Scientist: The target is a DUF4440 domain-containing protein from Actinomycetes: MADRAGDPAAEGGRAHTGRNEGIDDGEGTDGSEDVEQAVAAELRLLDPGVRTSPDLAAQLLHPDFSEVGRSGRRWGRASILAALPTMAGSTGQDRVRVDGMSGRSLAPGVVHLTYATEAAGVRARRSSLWVRDEGGAWRVLYHQGTPTRPHG

The starting design is a 64-residue minibinder: MSLEELVRRAKELAREVGREVKLMRHPGGGIALITKDRDGNVYFVAVEDDKEETLRKLRRVLKL

This is the structural model for those sequences.
């Protein structure tokens, strides 16, 4: 993901599988688990350790992944994997803050996430579409970031 | 304010609109307040050092 930074989560989510029972929706379970899992996956892809590891990053990308970056440039899976290790947010020097994260389950195993990021004076609104494969792994199918004005 | 006080006030705000709020820790070390609306959207409000700002963001999510 262009212009993203992640949390340092080398083991990927083992803590999140430790029975996070923090969401209570009043009607029982629906798409909430999928949304939580997609958020965790998005945050893993923001982690500099993951972004600088082609094997780890590749596990989070759908085979048909595509992205439209802040400049309007279109990226495919191979080009984003090649660029990720040196992008802003991958070195830890460009600390990225995530704000306003929310998600909605569009169907079983299909989650739409929206959020904002701020790093190095640049703010962008972002959208990701995550899908769960038959093996249960979450993979991002599409990402788009739209820059906003630096001070607003 | 302490994290415990933040959670207490967050739950009071959510209760005003009939919703629930939970605290969630993420593998990357982050802490968030989590709430779900009636349409099934799940919102994550990151807990930051400025806990008053966290509550202001939660009010917006709760439409208060």
């Amino acid at each position: 993901m262009a212009d993203r930074a992640g949390d340092p989560a080398a083991e990927g989510g083992r803590a999140h599988t430790g029975r996070n029972e923090g969401i209570d929706d009043g009607e029982g379970t629906d798409g909430s688990e999928d949304v939580e899992q997609a958020v965790a996956a998005e945050l893993r892809l923001l982690d500099p350790g993951v972004r600088t590891s082609p094997d780890l990053a590749a596990q989070l990308l759908h085979p048909d992944f595509s992205e439209v970056g802040r400049s309007g440039r279109r990226w495919g899976r191979a080009s984003i994997l090649a660029a990720l290790p040196t992008m802003a947010g991958s070195t830890g020097q460009d600390r990225v803050r995530v704000d306003g994260m929310s998600g909605r389950s569009l169907a079983p195993g299909v989650v739409h996430l929206t959020y904002a990021t701020e790093a190095a004076g640049v703010r962008a609104r972002r959208s990701s579409l995550w899908v769960r494969d038959e093996g249960g792994a979450w993979r991002v199918l599409y990402h788009q970031g739209t820059p906003t004005r630096p001070h607003g | 304010m302490s994290l415990e006080e933040l959670v207490r006030r967050a739950k009071e705000l959510a209760r005003e609109v009939g919703r629930e709020v939970k605290l969630m820790r993420h593998p990357g070390g982050g802490i968030a307040l989590i709430t779900k609306d009636r349409d099934g959207n799940v919102y994550f409000v990151a807990v930051e050092d400025d806990k008053e700002e966290t509550l202001r963001k939660l009010r917006r999510v709760l439409k208060l």

Where do they meet?

Colleague: Every structure and binding judgment here comes from computation, not experiment. The binder's third strand pairs with the target backbone, Val42 hydrogen-bonding to target Gly103 and Phe44 to target Met101. Binder Met24, His26 and Phe44 rest against a target helix bearing Glu36, Val39 and Leu43. Binder Lys36 and Lys57 form salt bridges with target Asp30 and Asp99, respectively.

Scientist: The first step changes binder Gly28 to Tyr and Tyr43 to His. What happens?

Colleague: Predicted affinity increases, making this the working design. Tyr28 reaches from a loop to target Arg44 and Asp47, where glycine has no lasting contact. His43 only grazes target Ser102, which the tyrosine lies against. The binder also shifts, and its Asp39 gains a backbone hydrogen bond to target Arg104. Neither change can take sole credit.

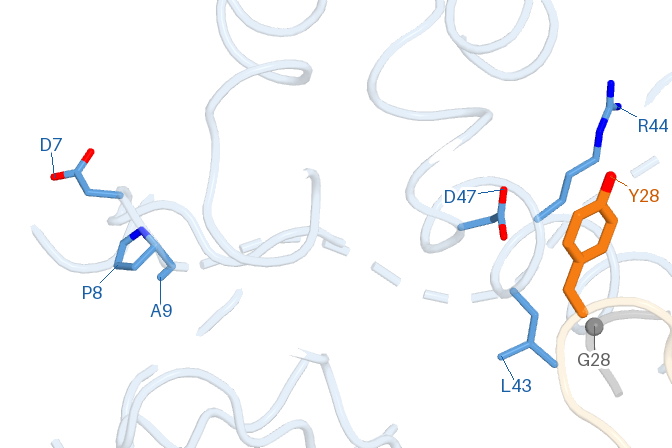
Gly28 to Tyr near target Arg44 and Asp47, with the old residue gray, the new orange and the target blue. The close-ups each come from a single predicted structure, whose polar contacts are dashed; the text counts only contacts that most of the models share.

Scientist: And Tyr28 to Phe?

Colleague: Predicted affinity is essentially unchanged, so Tyr stays. Phe loses the contacts with target Arg44 and Asp47, suggesting that they contribute little here.

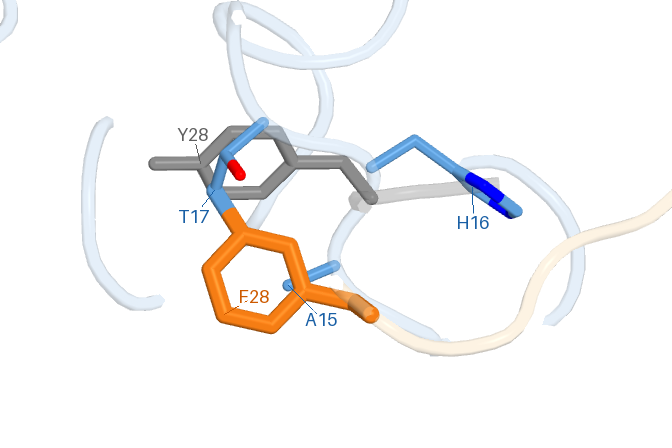
Tyr28 to Phe near target His16, with the old binder overlaid on the new pose.

Scientist: What about His26 to Leu with His43 to Ile?

Colleague: The pair is computed to be strongly unfavorable. His26 normally lies against target Leu43, but the variant cannot be placed reliably, so contacts cannot show which change is responsible.

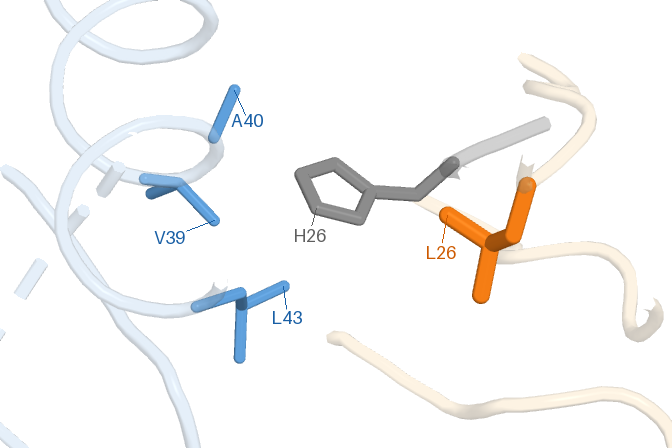
His26 to Leu, overlaid on the earlier pose near target Ala40 and Leu43.

Scientist: How does Gly18 to Arg fare?

Colleague: Predicted affinity decreases. The binder moves, yet neither residue at this loop position holds a target contact, so the interface offers no clear explanation.

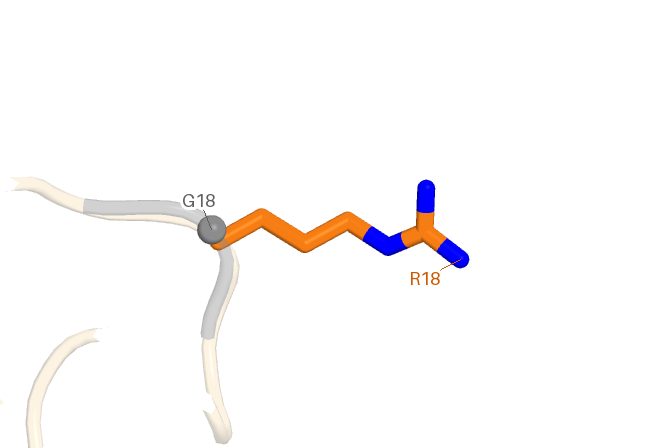
Gly18 to Arg, with no target residue near enough to draw.

Scientist: Suppose a step combines Ile34 to Arg, Asn41 to Tyr and Phe44 to Val.

Colleague: That is computed to be unfavorable. Arg34 replaces packing against target Glu36 with a salt bridge, and position 41 still meets target Arg104. Val44 keeps the backbone bond to target Met101 but loses the ring's contacts with target Val35, Glu36 and Val39, a plausible cost.

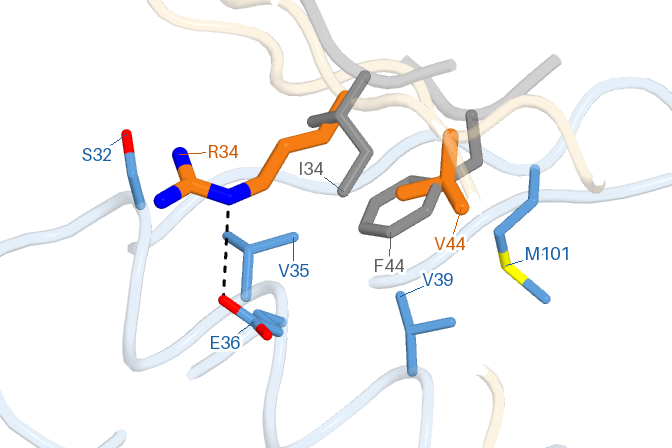
Phe44 to Val and Ile34 to Arg near target Val35, Glu36, Val39 and Met101.

Scientist: And Ala32 to Phe with Ile34 to Val?

Colleague: Predicted affinity increases greatly, and both enter the working design. In a shifted pose, Phe32 reaches target Leu43, which alanine does not, while the shorter Val34 withdraws from target Glu36. Covering the hydrophobic leucine probably helps, though the two changes are not separated.

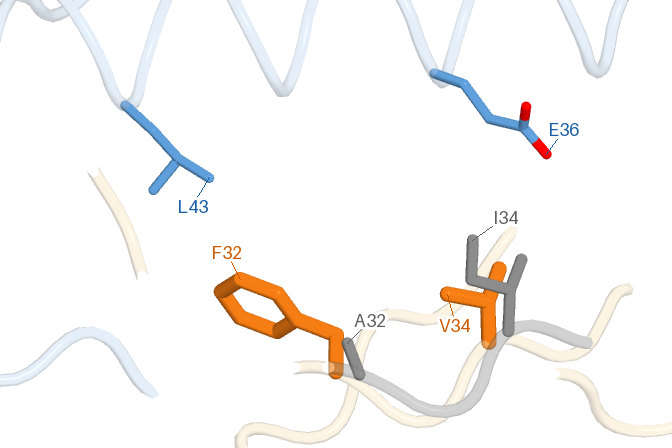
Ala32 to Phe and Ile34 to Val near target Leu43 and Glu36.

Scientist: What does His26 to Val do?

Colleague: It is computed to be favorable and is kept. Both residues touch target Ala40 and Leu43, so a compact, nonpolar side chain presumably fits that patch better than a polar ring.

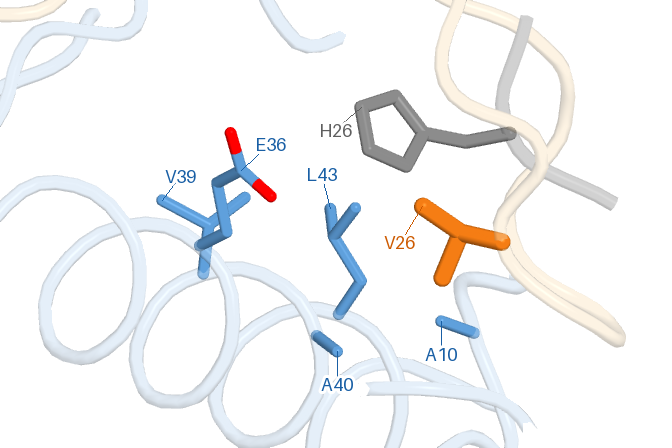
His26 to Val near target Val39, Ala40 and Leu43.

Scientist: How about Val34 to Lys with Val42 to Tyr?

Colleague: Predicted affinity decreases. Where Val34 only brushes target Glu36, Lys34 forms a salt bridge with it and hydrogen-bonds to target Ser32. Tyr42 keeps valine's contacts and adds a backbone bond to target Ser102. However, binder Lys22 loses its own bridge to that glutamate, and Phe44 loses contact with it too. The new interactions may displace better ones.

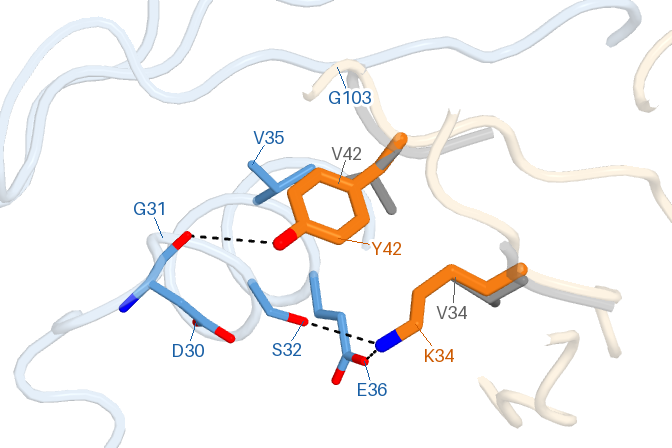
Val42 to Tyr and Val34 to Lys near target Ser32, Val35 and Glu36.

Scientist: And Val34 to Arg with Lys36 to His?

Colleague: Predicted affinity decreases sharply. Arg34 also takes over target Glu36 at the expense of binder Lys22. His36 hydrogen-bonds to target Ser32, giving up lysine's bond to the target Asp30 backbone. Either loss could matter.

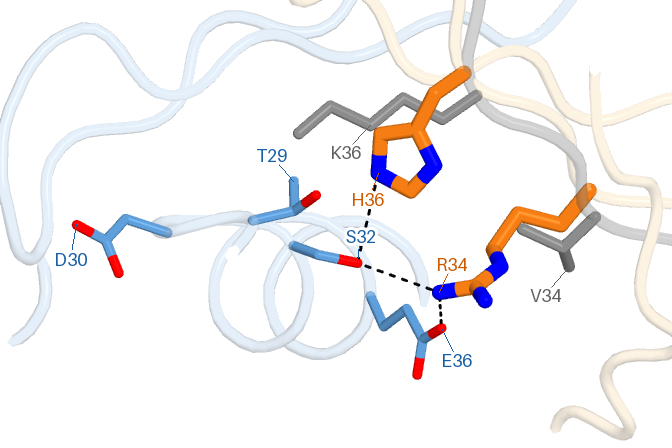
Val34 to Arg and Lys36 to His near target Asp30, Ser32 and Glu36.

Scientist: What comes of Glu48 to Thr?

Colleague: It is computed to be about neutral, so Glu remains. The binder shifts and its salt bridge to target Arg97 disappears, which suggests that the bridge is dispensable.

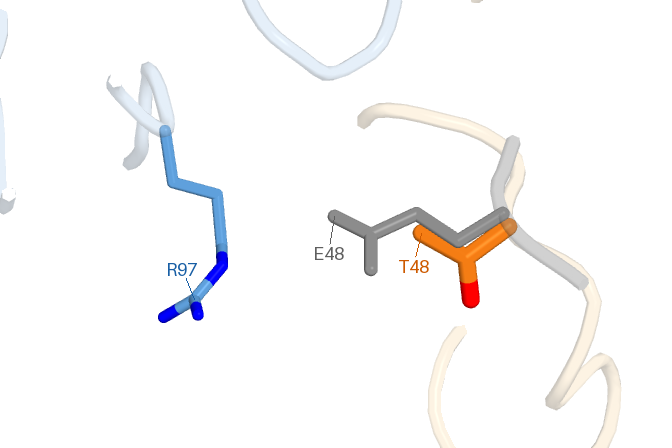
Glu48 to Thr near target Arg97.

Scientist: And His43 to Met with Glu48 to Gln?

Colleague: This step is computed to be unfavorable. Gln48 loses the same bridge, while Met43, like histidine, only skims target Met101 and Ser102. The threonine result casts suspicion on Met43, but its contacts reveal no reason.

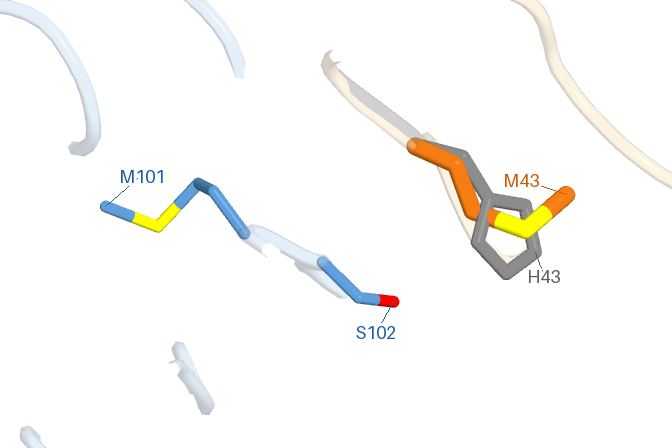
His43 to Met near target Met101 and Ser102.

Scientist: What about Val34 to Ala, Asp39 to Arg and Phe44 to Lys?

Colleague: Predicted affinity decreases steeply, and no dependable binding arrangement emerges. Lys44 would put a charge where phenylalanine meets hydrophobic residues, and Arg39 might repel target Arg104, but both explanations are inferences.

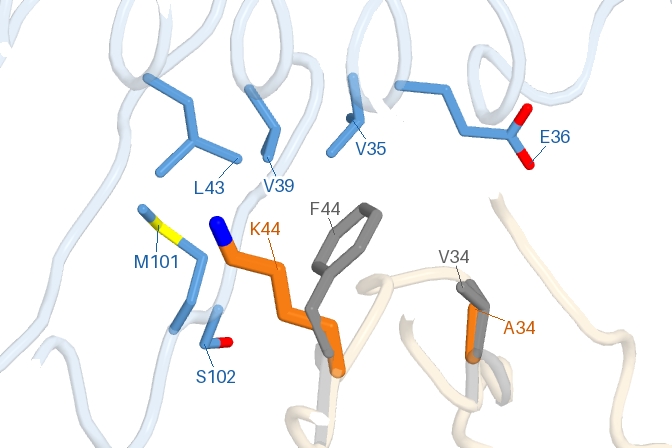
Phe44 to Lys and Val34 to Ala, overlaid on the earlier pose near target Val35, Glu36 and Met101.

Scientist: How does Tyr28 to His compare?

Colleague: Predicted affinity holds about level, and Tyr stays. In the current pose Tyr28 has no persistent contact, and histidine merely brushes target Asp47, so little seems to be at stake.

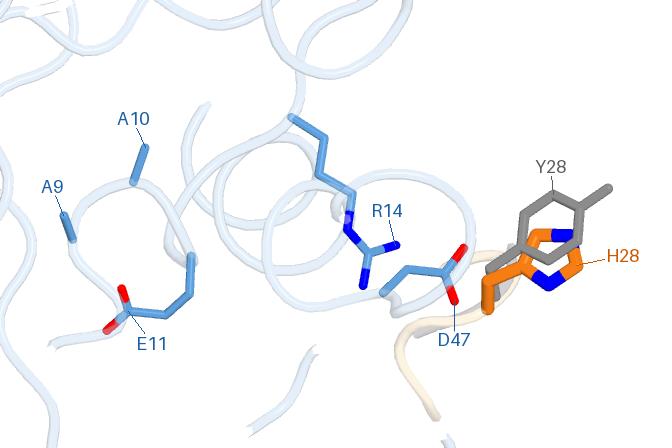
Tyr28 to His near target Arg14 and Asp47.

Scientist: And Gly29 to Pro, Asp39 to Asn and Phe44 to Asp?

Colleague: Together they are computed to be highly unfavorable, leaving the binder's placement uncertain. Asp44 would remove the ring's packing and bring negative charge near target Glu36. Proline could also distort the second strand near target Leu43, so the blame cannot be assigned.

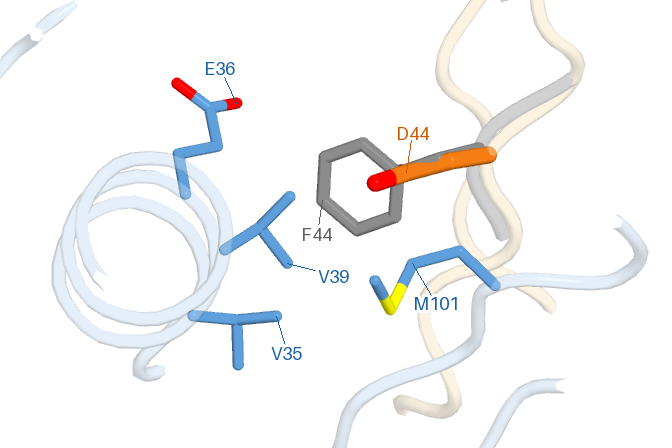
Phe44 to Asp, overlaid on the earlier pose near target Glu36, Val39 and Met101.

Scientist: What does Met24 to Tyr do?

Colleague: Predicted affinity decreases. Tyrosine keeps methionine's contact with target Glu36 and adds a hydrogen bond to its backbone, so the contacts do not explain the drop. Perhaps flexible methionine fits more easily.

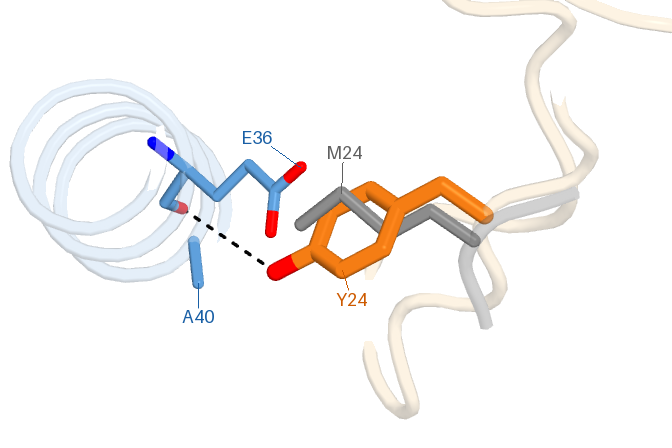
Met24 to Tyr near target Glu36 and Ala40.

Scientist: And Val26 to Ala, Gly30 to Tyr and Asn41 to Val?

Colleague: Predicted affinity increases, and all three are kept. Where glycine has no stable contact, Tyr30 lies against target Leu43, Arg95 and Val98 and hydrogen-bonds to the target Val96 backbone. Ala26 retreats from target Ala40 and Leu43, possibly making room, while position 41 stays peripheral. As the binder resettles, Pro27 meets target Ala40, and Tyr28 and Gly29 make backbone hydrogen bonds to target Arg95. Tyr30 looks important, but the gain belongs to the combination.

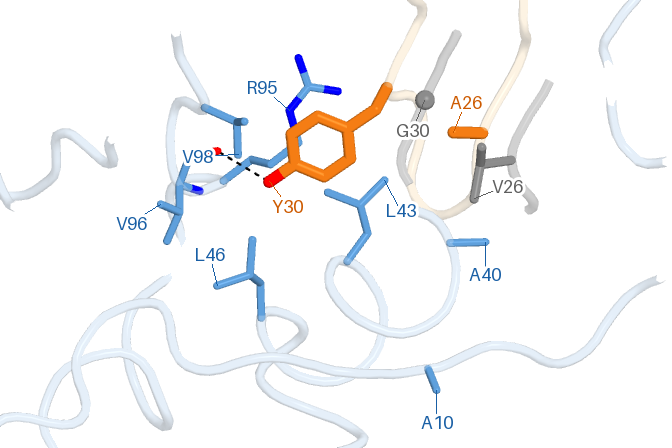
Gly30 to Tyr and Val26 to Ala near target Leu43, Arg95, Val96 and Val98.

Scientist: Which design ranks best overall?

Colleague: That one, with predicted affinity far above the start: MSLEELVRRAKELAREVGREVKLMRAPYGYIFLVTKDRDGVVHFVAVEDDKEETLRKLRRVLKL

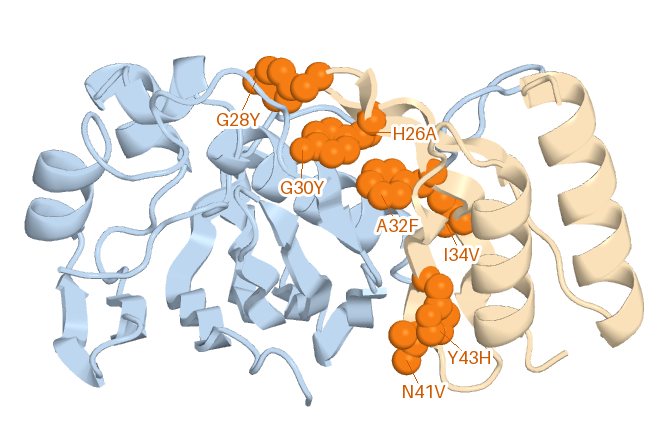
The final complex, with the target pale blue, the binder pale orange and side chains that differ from the start as orange spheres.

Scientist: So what does this target want from a binder?

Colleague: The predictions favor backbone pairing through binder Val42 and Phe44, with the Phe44 ring covering target Val35, Val39 and Met101. They favor aromatic Tyr30 and Phe32 around target Leu43, beside a small nonpolar residue at binder position 26. Near target Glu36 and Asp30, they favor binder Met24, a modest Val34, and lysines at 22 and 36. Binder positions 28 and 48 tolerate the single changes tried.

They disfavor Arg18, Tyr24, and combinations that replace Phe44, make His43 aliphatic or put a positive charge at position 34. An added salt bridge or hydrogen bond does not by itself ensure higher predicted affinity.